User: A tryptophan set in a run of glycines stands out at this site on a Pseudomonas tyrosine-type recombinase/integrase. The binder is a nanobody, numbered sequentially along its chain rather than by an antibody scheme.

Target, possibly a single domain: MPERDVLLLWLTHTTGLRVTELAQLEISNVLHPSGSVRSEVHLSSAITKGARARNVYLTHARCIDALKRWLDVRLQRGWGGGWI

Starting nanobody: QVQLVESGGGLVQAGGSLRLSCGASGTDDILHLMGWYRQASGKQRELVASITIFGGPLYADSVKGRFTISRDNAKNTVYLQMNSLKPEDTAVYYCKAGRVYDDTLYHYWGQGTQVTVSS

A model of the two together, with the target as the first chain:
Amino acid sequence: MPERDVLLLWLTHTTGLRVTELAQLEISNVLHPSGSVRSEVHLSSAITKGARARNVYLTHARCIDALKRWLDVRLQRGWGGGWI
Amino acid sequence: QVQLVESGGGLVQAGGSLRLSCGASGTDDILHLMGWYRQASGKQRELVASITIFGGPLYADSVKGRFTISRDNAKNTVYLQMNSLKPEDTAVYYCKAGRVYDDTLYHYWGQGTQVTVSS
Repeated sequence: MPERDVLLLWLTHTTGLRVTELAQLEISNVLHPSGSVRSEVHLSSAITKGARARNVYLTHARCIDALKRWLDVRLQRGWGGGWI
Repeated sequence: QVQLVESGGGLVQAGGSLRLSCGASGTDDILHLMGWYRQASGKQRELVASITIFGGPLYADSVKGRFTISRDNAKNTVYLQMNSLKPEDTAVYYCKAGRVYDDTLYHYWGQGTQVTVSS
């Protein structure tokens, strides 16, 4: 999925967030109730698979754009009642 | 409680245009997905178009190039611009919205608005 591959490239370069960690995040972890992207994302130790909990910062514009495109794909899949 | 109200349906000649609107009330939170389904008499309800909060639209093949979905996030409102209408577009058009809360996608439906396209 090209949206995920682009996001992974930007995230590994800018924040260290892994695709498996991204797949475990809930929508509320990355979006405010208003729909804007959170600049600070908390990764609990459950998400880091036993590593220390940490915060990552989503401030690079291209990284934010890649996240939005990936979220678009996930949200559109949700009409079927499936994976989000 | 989320409530969806459609408007803009009616009778139009083939080749004409209509603009549907659907406003949401009963929530201060953004609706993550909004879209339009339609149901012609005797047929199954089908997806026409959908759009996310980030503006990633999806269209049924039968309406691509003729219909445009858009949304106003500040108003939690979705629009469907329908151009080059054909008699086969005749249906009840339903607004649908999706809200993700606590990792669950909740679905909401409007009551529907009739669109009739005459030759």

How do they meet?

Reply: All structures and outcomes here are computed, and none is measured. That tryptophan, target W79, lies in a loop following the helix that carries K68, L71, D72, L75 and Q76. The nanobody's CDR2 lies against this helix, CDR1 reaches target P33 to G35, and CDR3 meets target E26, I27 and G78.

User: What does the substitution A97Y do in the nanobody's CDR3?

Reply: It is predicted to weaken binding sharply. A97 has no lasting contact with the target, yet with tyrosine the complex cannot be placed reliably. The large ring may disturb the base of CDR3. The start remains the working design.

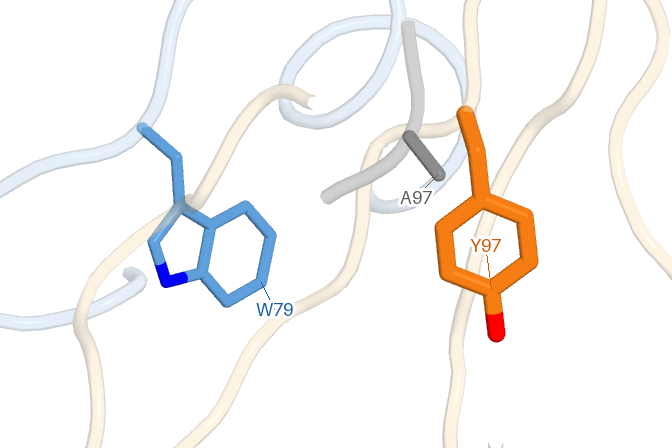
A97Y near target W79, with the old side chain gray, the new one orange and target residues blue. The close-ups each come from a single predicted structure, whose polar contacts are dashed; the discussion ignores those that don't recur across predictions.

User: And G56T, in CDR2?

Reply: Predicted binding stays about the same. Threonine keeps glycine's backbone hydrogen bond to target Q76, and also rests against target D72 and hydrogen bonds to it. Binder V100 picks up target W83. These additions bring no clear benefit, and the candidate is set aside.

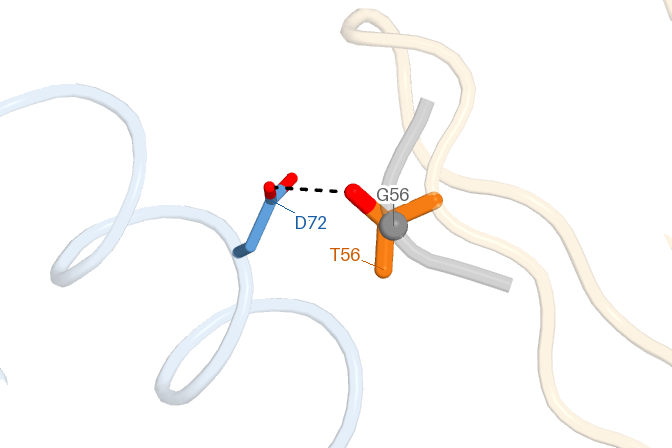
G56T beside target D72.

User: What about H107V, in CDR3?

Reply: Little change in binding is predicted, so H107 stays. The histidine only grazes target G78, and valine makes no consistent contact, so there seems little to lose. Binder D103 gains hydrogen bonds to the backbone of target G81.

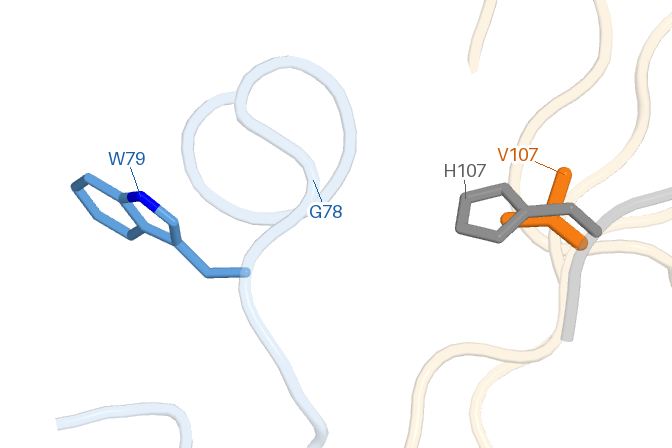
H107V with target G78 and W79.

User: How does L33V fare in CDR1?

Reply: It leaves predicted binding roughly level and is not kept. Leucine lies against target L75, which the shorter valine hardly reaches. Binder H32 gains a hydrogen bond to the backbone of target P33, perhaps offsetting the loss.

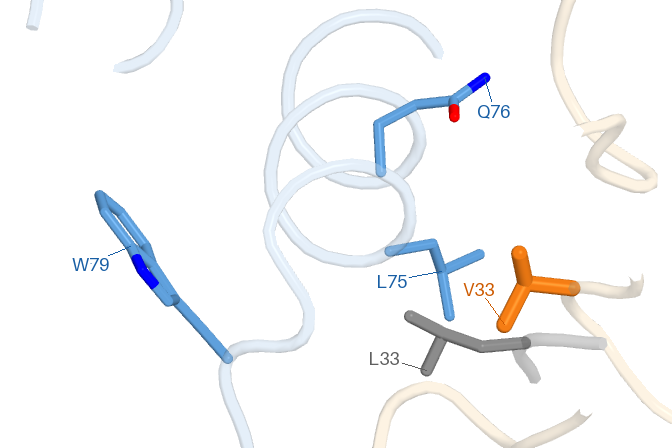
L33V with target L75, Q76 and W79.

User: What if S50N in CDR2 comes with A97V in CDR3?

Reply: The pair has no clear effect on predicted binding. Serine's hydrogen bonds to target Q76 give way to a faint touch from asparagine, and binder L33 leaves target L75. Valine, like alanine, has no stable target contact, but it appears to fit where tyrosine does not. Neither substitution is carried forward.

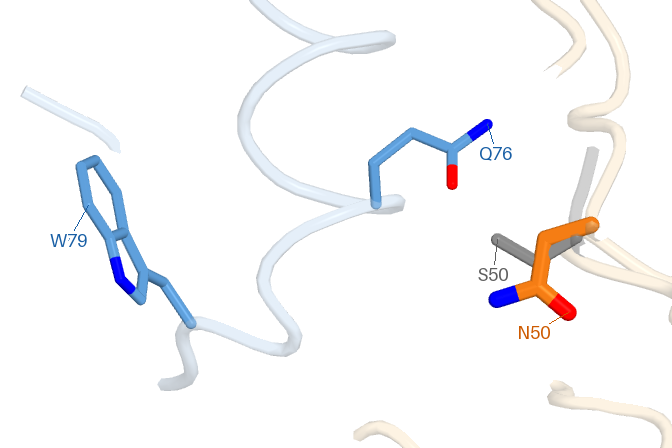
S50N with target Q76 and W79.

User: Back in CDR3, what does H107K do?

Reply: Binding is expected to be much the same. Lysine skims target W79 and G81 as well as the G78 that histidine grazes, but finds no acidic partner. The working design is still the start.

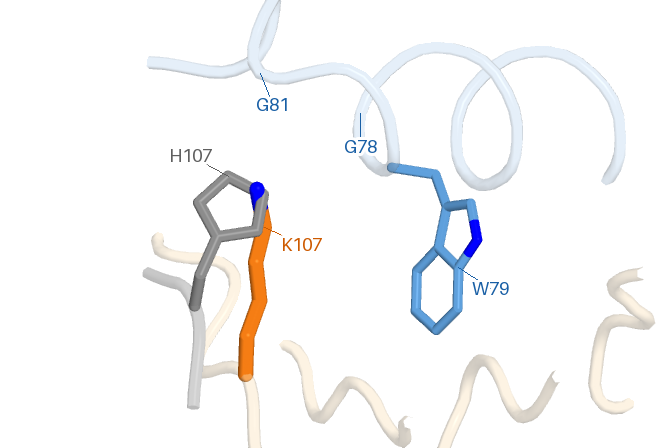
H107K with target G78, W79 and G81.

User: And D103R, in the same loop?

Reply: This is predicted to strengthen binding. The aspartate sits against target E26, negative charge beside negative charge. Arginine keeps the contact, forms a salt bridge with E26 and hydrogen bonds to the backbone of target Q24, while binder V100 gains target G81. Turning repulsion into attraction is the likely cause. This candidate becomes the working design.

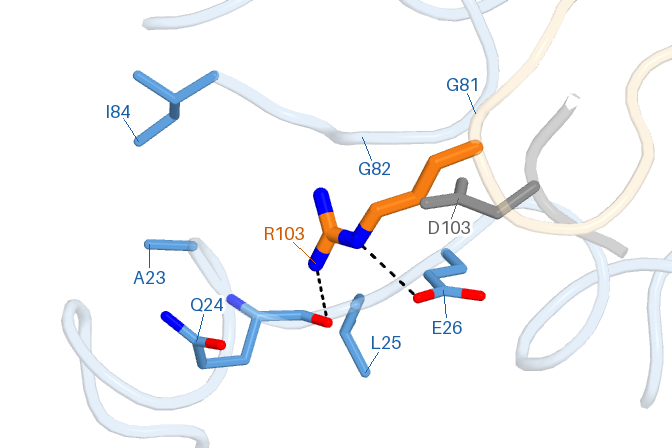
D103R with target Q24, E26, G81 and their neighbours.

User: What happens with S50Y, in CDR2?

Reply: Weaker binding is predicted, and S50 stays. Tyrosine leans on target Q76 but loses serine's hydrogen bonds to it. Binder T52 and L58 also lose Q76, and V100 loses target G81. Since the smaller asparagine is tolerated with little contact, bulk is the more plausible problem.

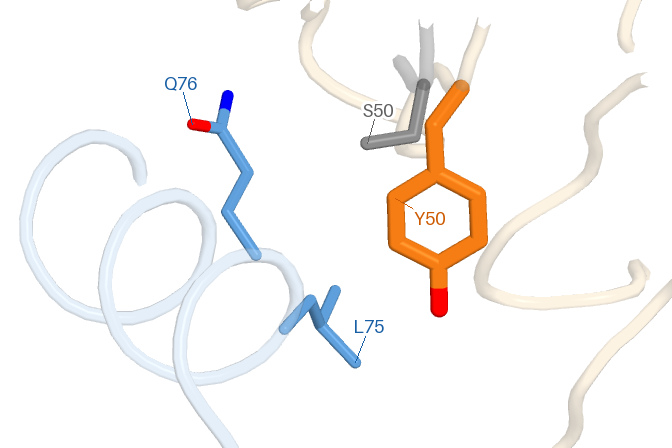
S50Y with target L75 and Q76.

User: How about R99K, in CDR3?

Reply: Predicted binding hardly moves. Neither side chain holds a contact with the target, and the positive charge is preserved, although binder V100 slips off target G81. R99 is retained.

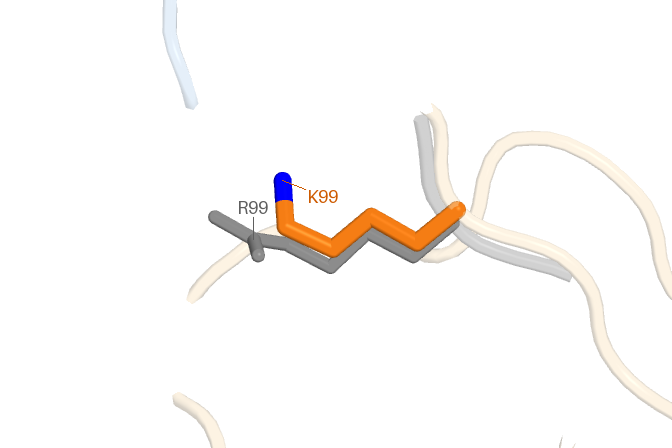
R99K, with no target residue close enough to draw.

User: What does G56T do now that the nanobody carries R103?

Reply: Here it is predicted to strengthen binding, and it joins the working design. As before, threonine adds packing and a hydrogen bond to target D72 while keeping the backbone bond to Q76. Its hydroxyl suits an acidic partner that glycine has no side chain to reach. Elsewhere, binder I30 loses target G35, S50 its backbone bond to Q76, and V100 target G81. The contacts do not explain why the benefit appears only now.

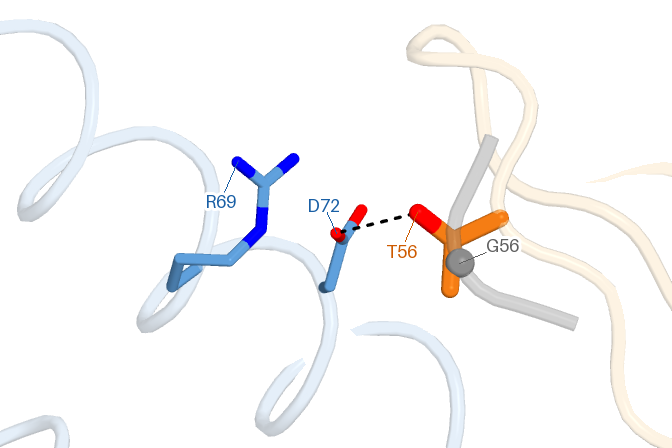
G56T with target R69 and D72.

User: What about F54Y in CDR2 together with D102Q in CDR3?

Reply: Together they are predicted to weaken binding, so both are dropped. Binder F54 nestles against target L31, K68 and L71. Tyrosine keeps K68 and L71, touches D72 and hydrogen bonds to the backbone of G35, but loses L31. Glutamine removes a negative charge near target E26 and only brushes E26 and G81. This candidate alone cannot apportion the loss.

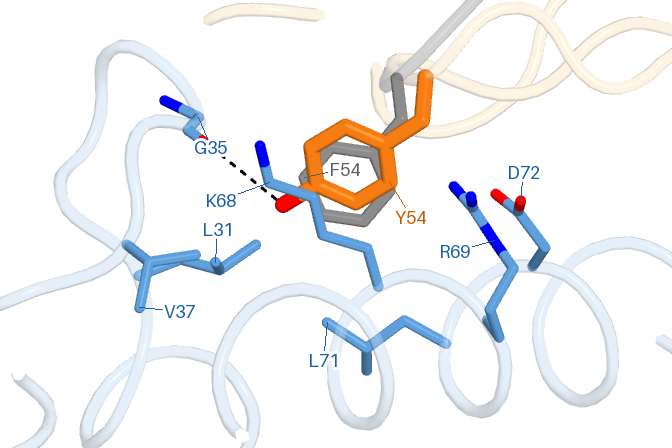
F54Y with target L31, G35, K68, L71, D72 and nearby residues.

User: And F54Y by itself?

Reply: It too is predicted to weaken binding, so it could account for the pair's result. Tyrosine again trades target L31 for a hydrogen bond to the G35 backbone, and binder H32 loses target I27. The hydroxyl probably shifts the ring from its hydrophobic seat. F54 stays.

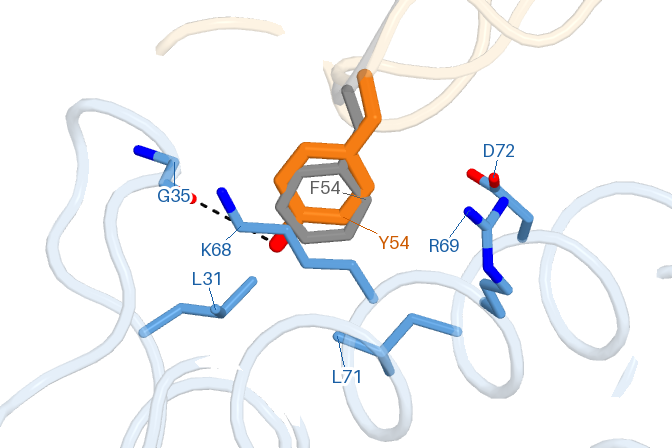
F54Y with target L31, G35, K68, R69, L71 and D72.

User: What do S50D and I53L do together in CDR2?

Reply: They are predicted to strengthen binding, and both enter the working design. Aspartate hydrogen bonds to target Q76 as serine does, and leucine takes over isoleucine's contact with target G35. The differences lie elsewhere: binder I30 regains G35, R99 hydrogen bonds to the backbone of target P33, and L33 loses target L75. A better fit against the P33 to G35 loop may be responsible, but neither substitution can be credited alone.

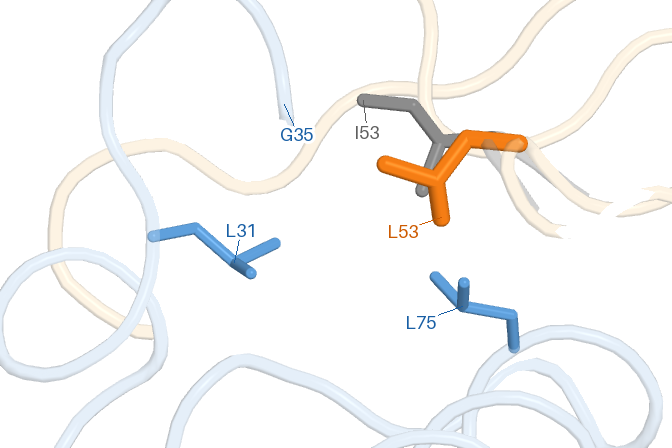
I53L with target L31, G35 and L75.

User: How does F54D fare in CDR2?

Reply: A large drop in binding is predicted, with no dependable model of the complex. The ring that covers target L31, K68 and L71 gives way to a small, charged group, presumably ill suited to the leucines and close to acidic D72. The working design is unchanged.

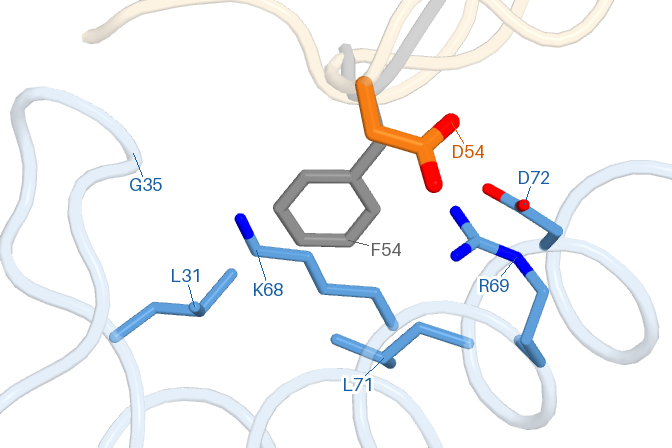
F54D laid onto the earlier design's pose, with target L31, K68, L71, D72 and their neighbours.

User: What about D102Q alone, in CDR3?

Reply: It makes no real difference to predicted binding and is left out. Binder D102 now has no persistent target contact, and glutamine only skims target E26 and G81. Binder L33 regains target L75, while R99 loses its bond to P33.

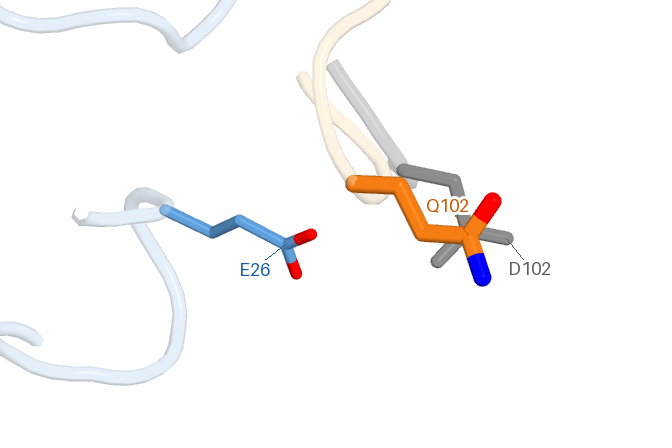
D102Q beside target E26.

User: And F54L, in CDR2?

Reply: Leucine is predicted to weaken binding severely, and F54 is kept. No trustworthy binding arrangement emerges to replace the ring's contacts with target L31, K68 and L71. Hydrophobicity alone seems insufficient, so the ring's size and flat shape probably matter.

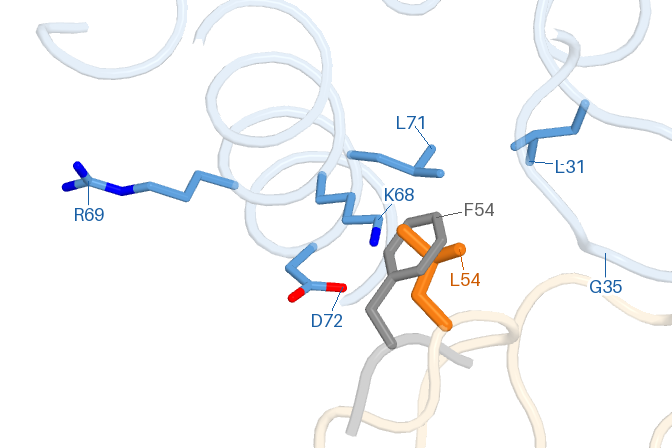
F54L with target L31, G35, K68, R69, L71 and D72.

User: What does D50N do in CDR2?

Reply: Predicted binding is essentially unchanged, and D50 remains. Asparagine keeps the hydrogen bond to target Q76, suggesting the charge is dispensable. Binder V100, R103 and L105 gain contacts with target W79, while R99 loses target P33 and L105 loses G78.

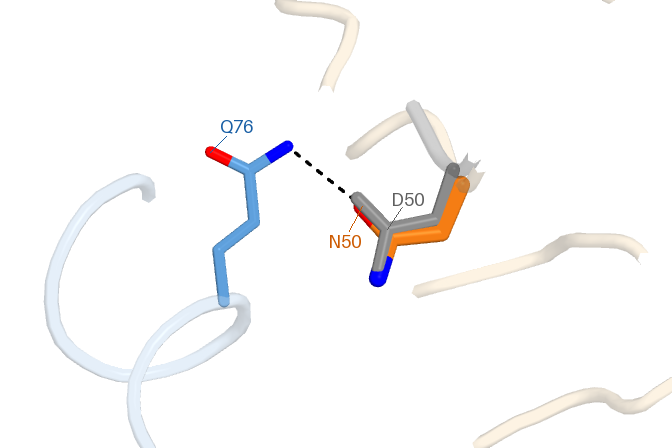
D50N beside target Q76.

User: Which design comes out best overall?

Reply: The one carrying S50D, I53L, G56T and D103R. It is predicted to bind far more strongly than the start, and its interface is modelled with confidence.

Final nanobody: QVQLVESGGGLVQAGGSLRLSCGASGTDDILHLMGWYRQASGKQRELVADITLFGTPLYADSVKGRFTISRDNAKNTVYLQMNSLKPEDTAVYYCKAGRVYDRTLYHYWGQGTQVTVSS

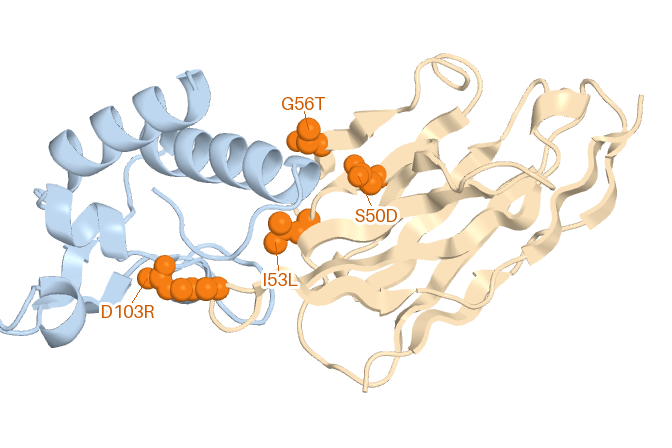
The final complex, with the target pale blue, the binder pale orange and side chains that differ from the start as orange spheres.

User: What does this target want from a binder?

Reply: The predictions favor phenylalanine at binder position 54, against target L31, K68 and L71. Along the same helix, they favor threonines at 52 and 56 for hydrogen bonds to D72, and a compact polar residue at 50 facing Q76. Arginine at 103 suits acidic E26.

Around these, binder I30, L53 and R99 hold the target's P33 to G35 loop, H32 meets L75, L58 meets Q76, V100 meets I27 and G80, and L105 meets G78. Binder positions 33, 102 and 107 tolerate the substitutions tried, and extra contact with the conspicuous target W79 brings no clear predicted gain.

The predictions argue against tyrosine at 50 or 97, a negative charge at 103, and replacing F54 with tyrosine, leucine or aspartate.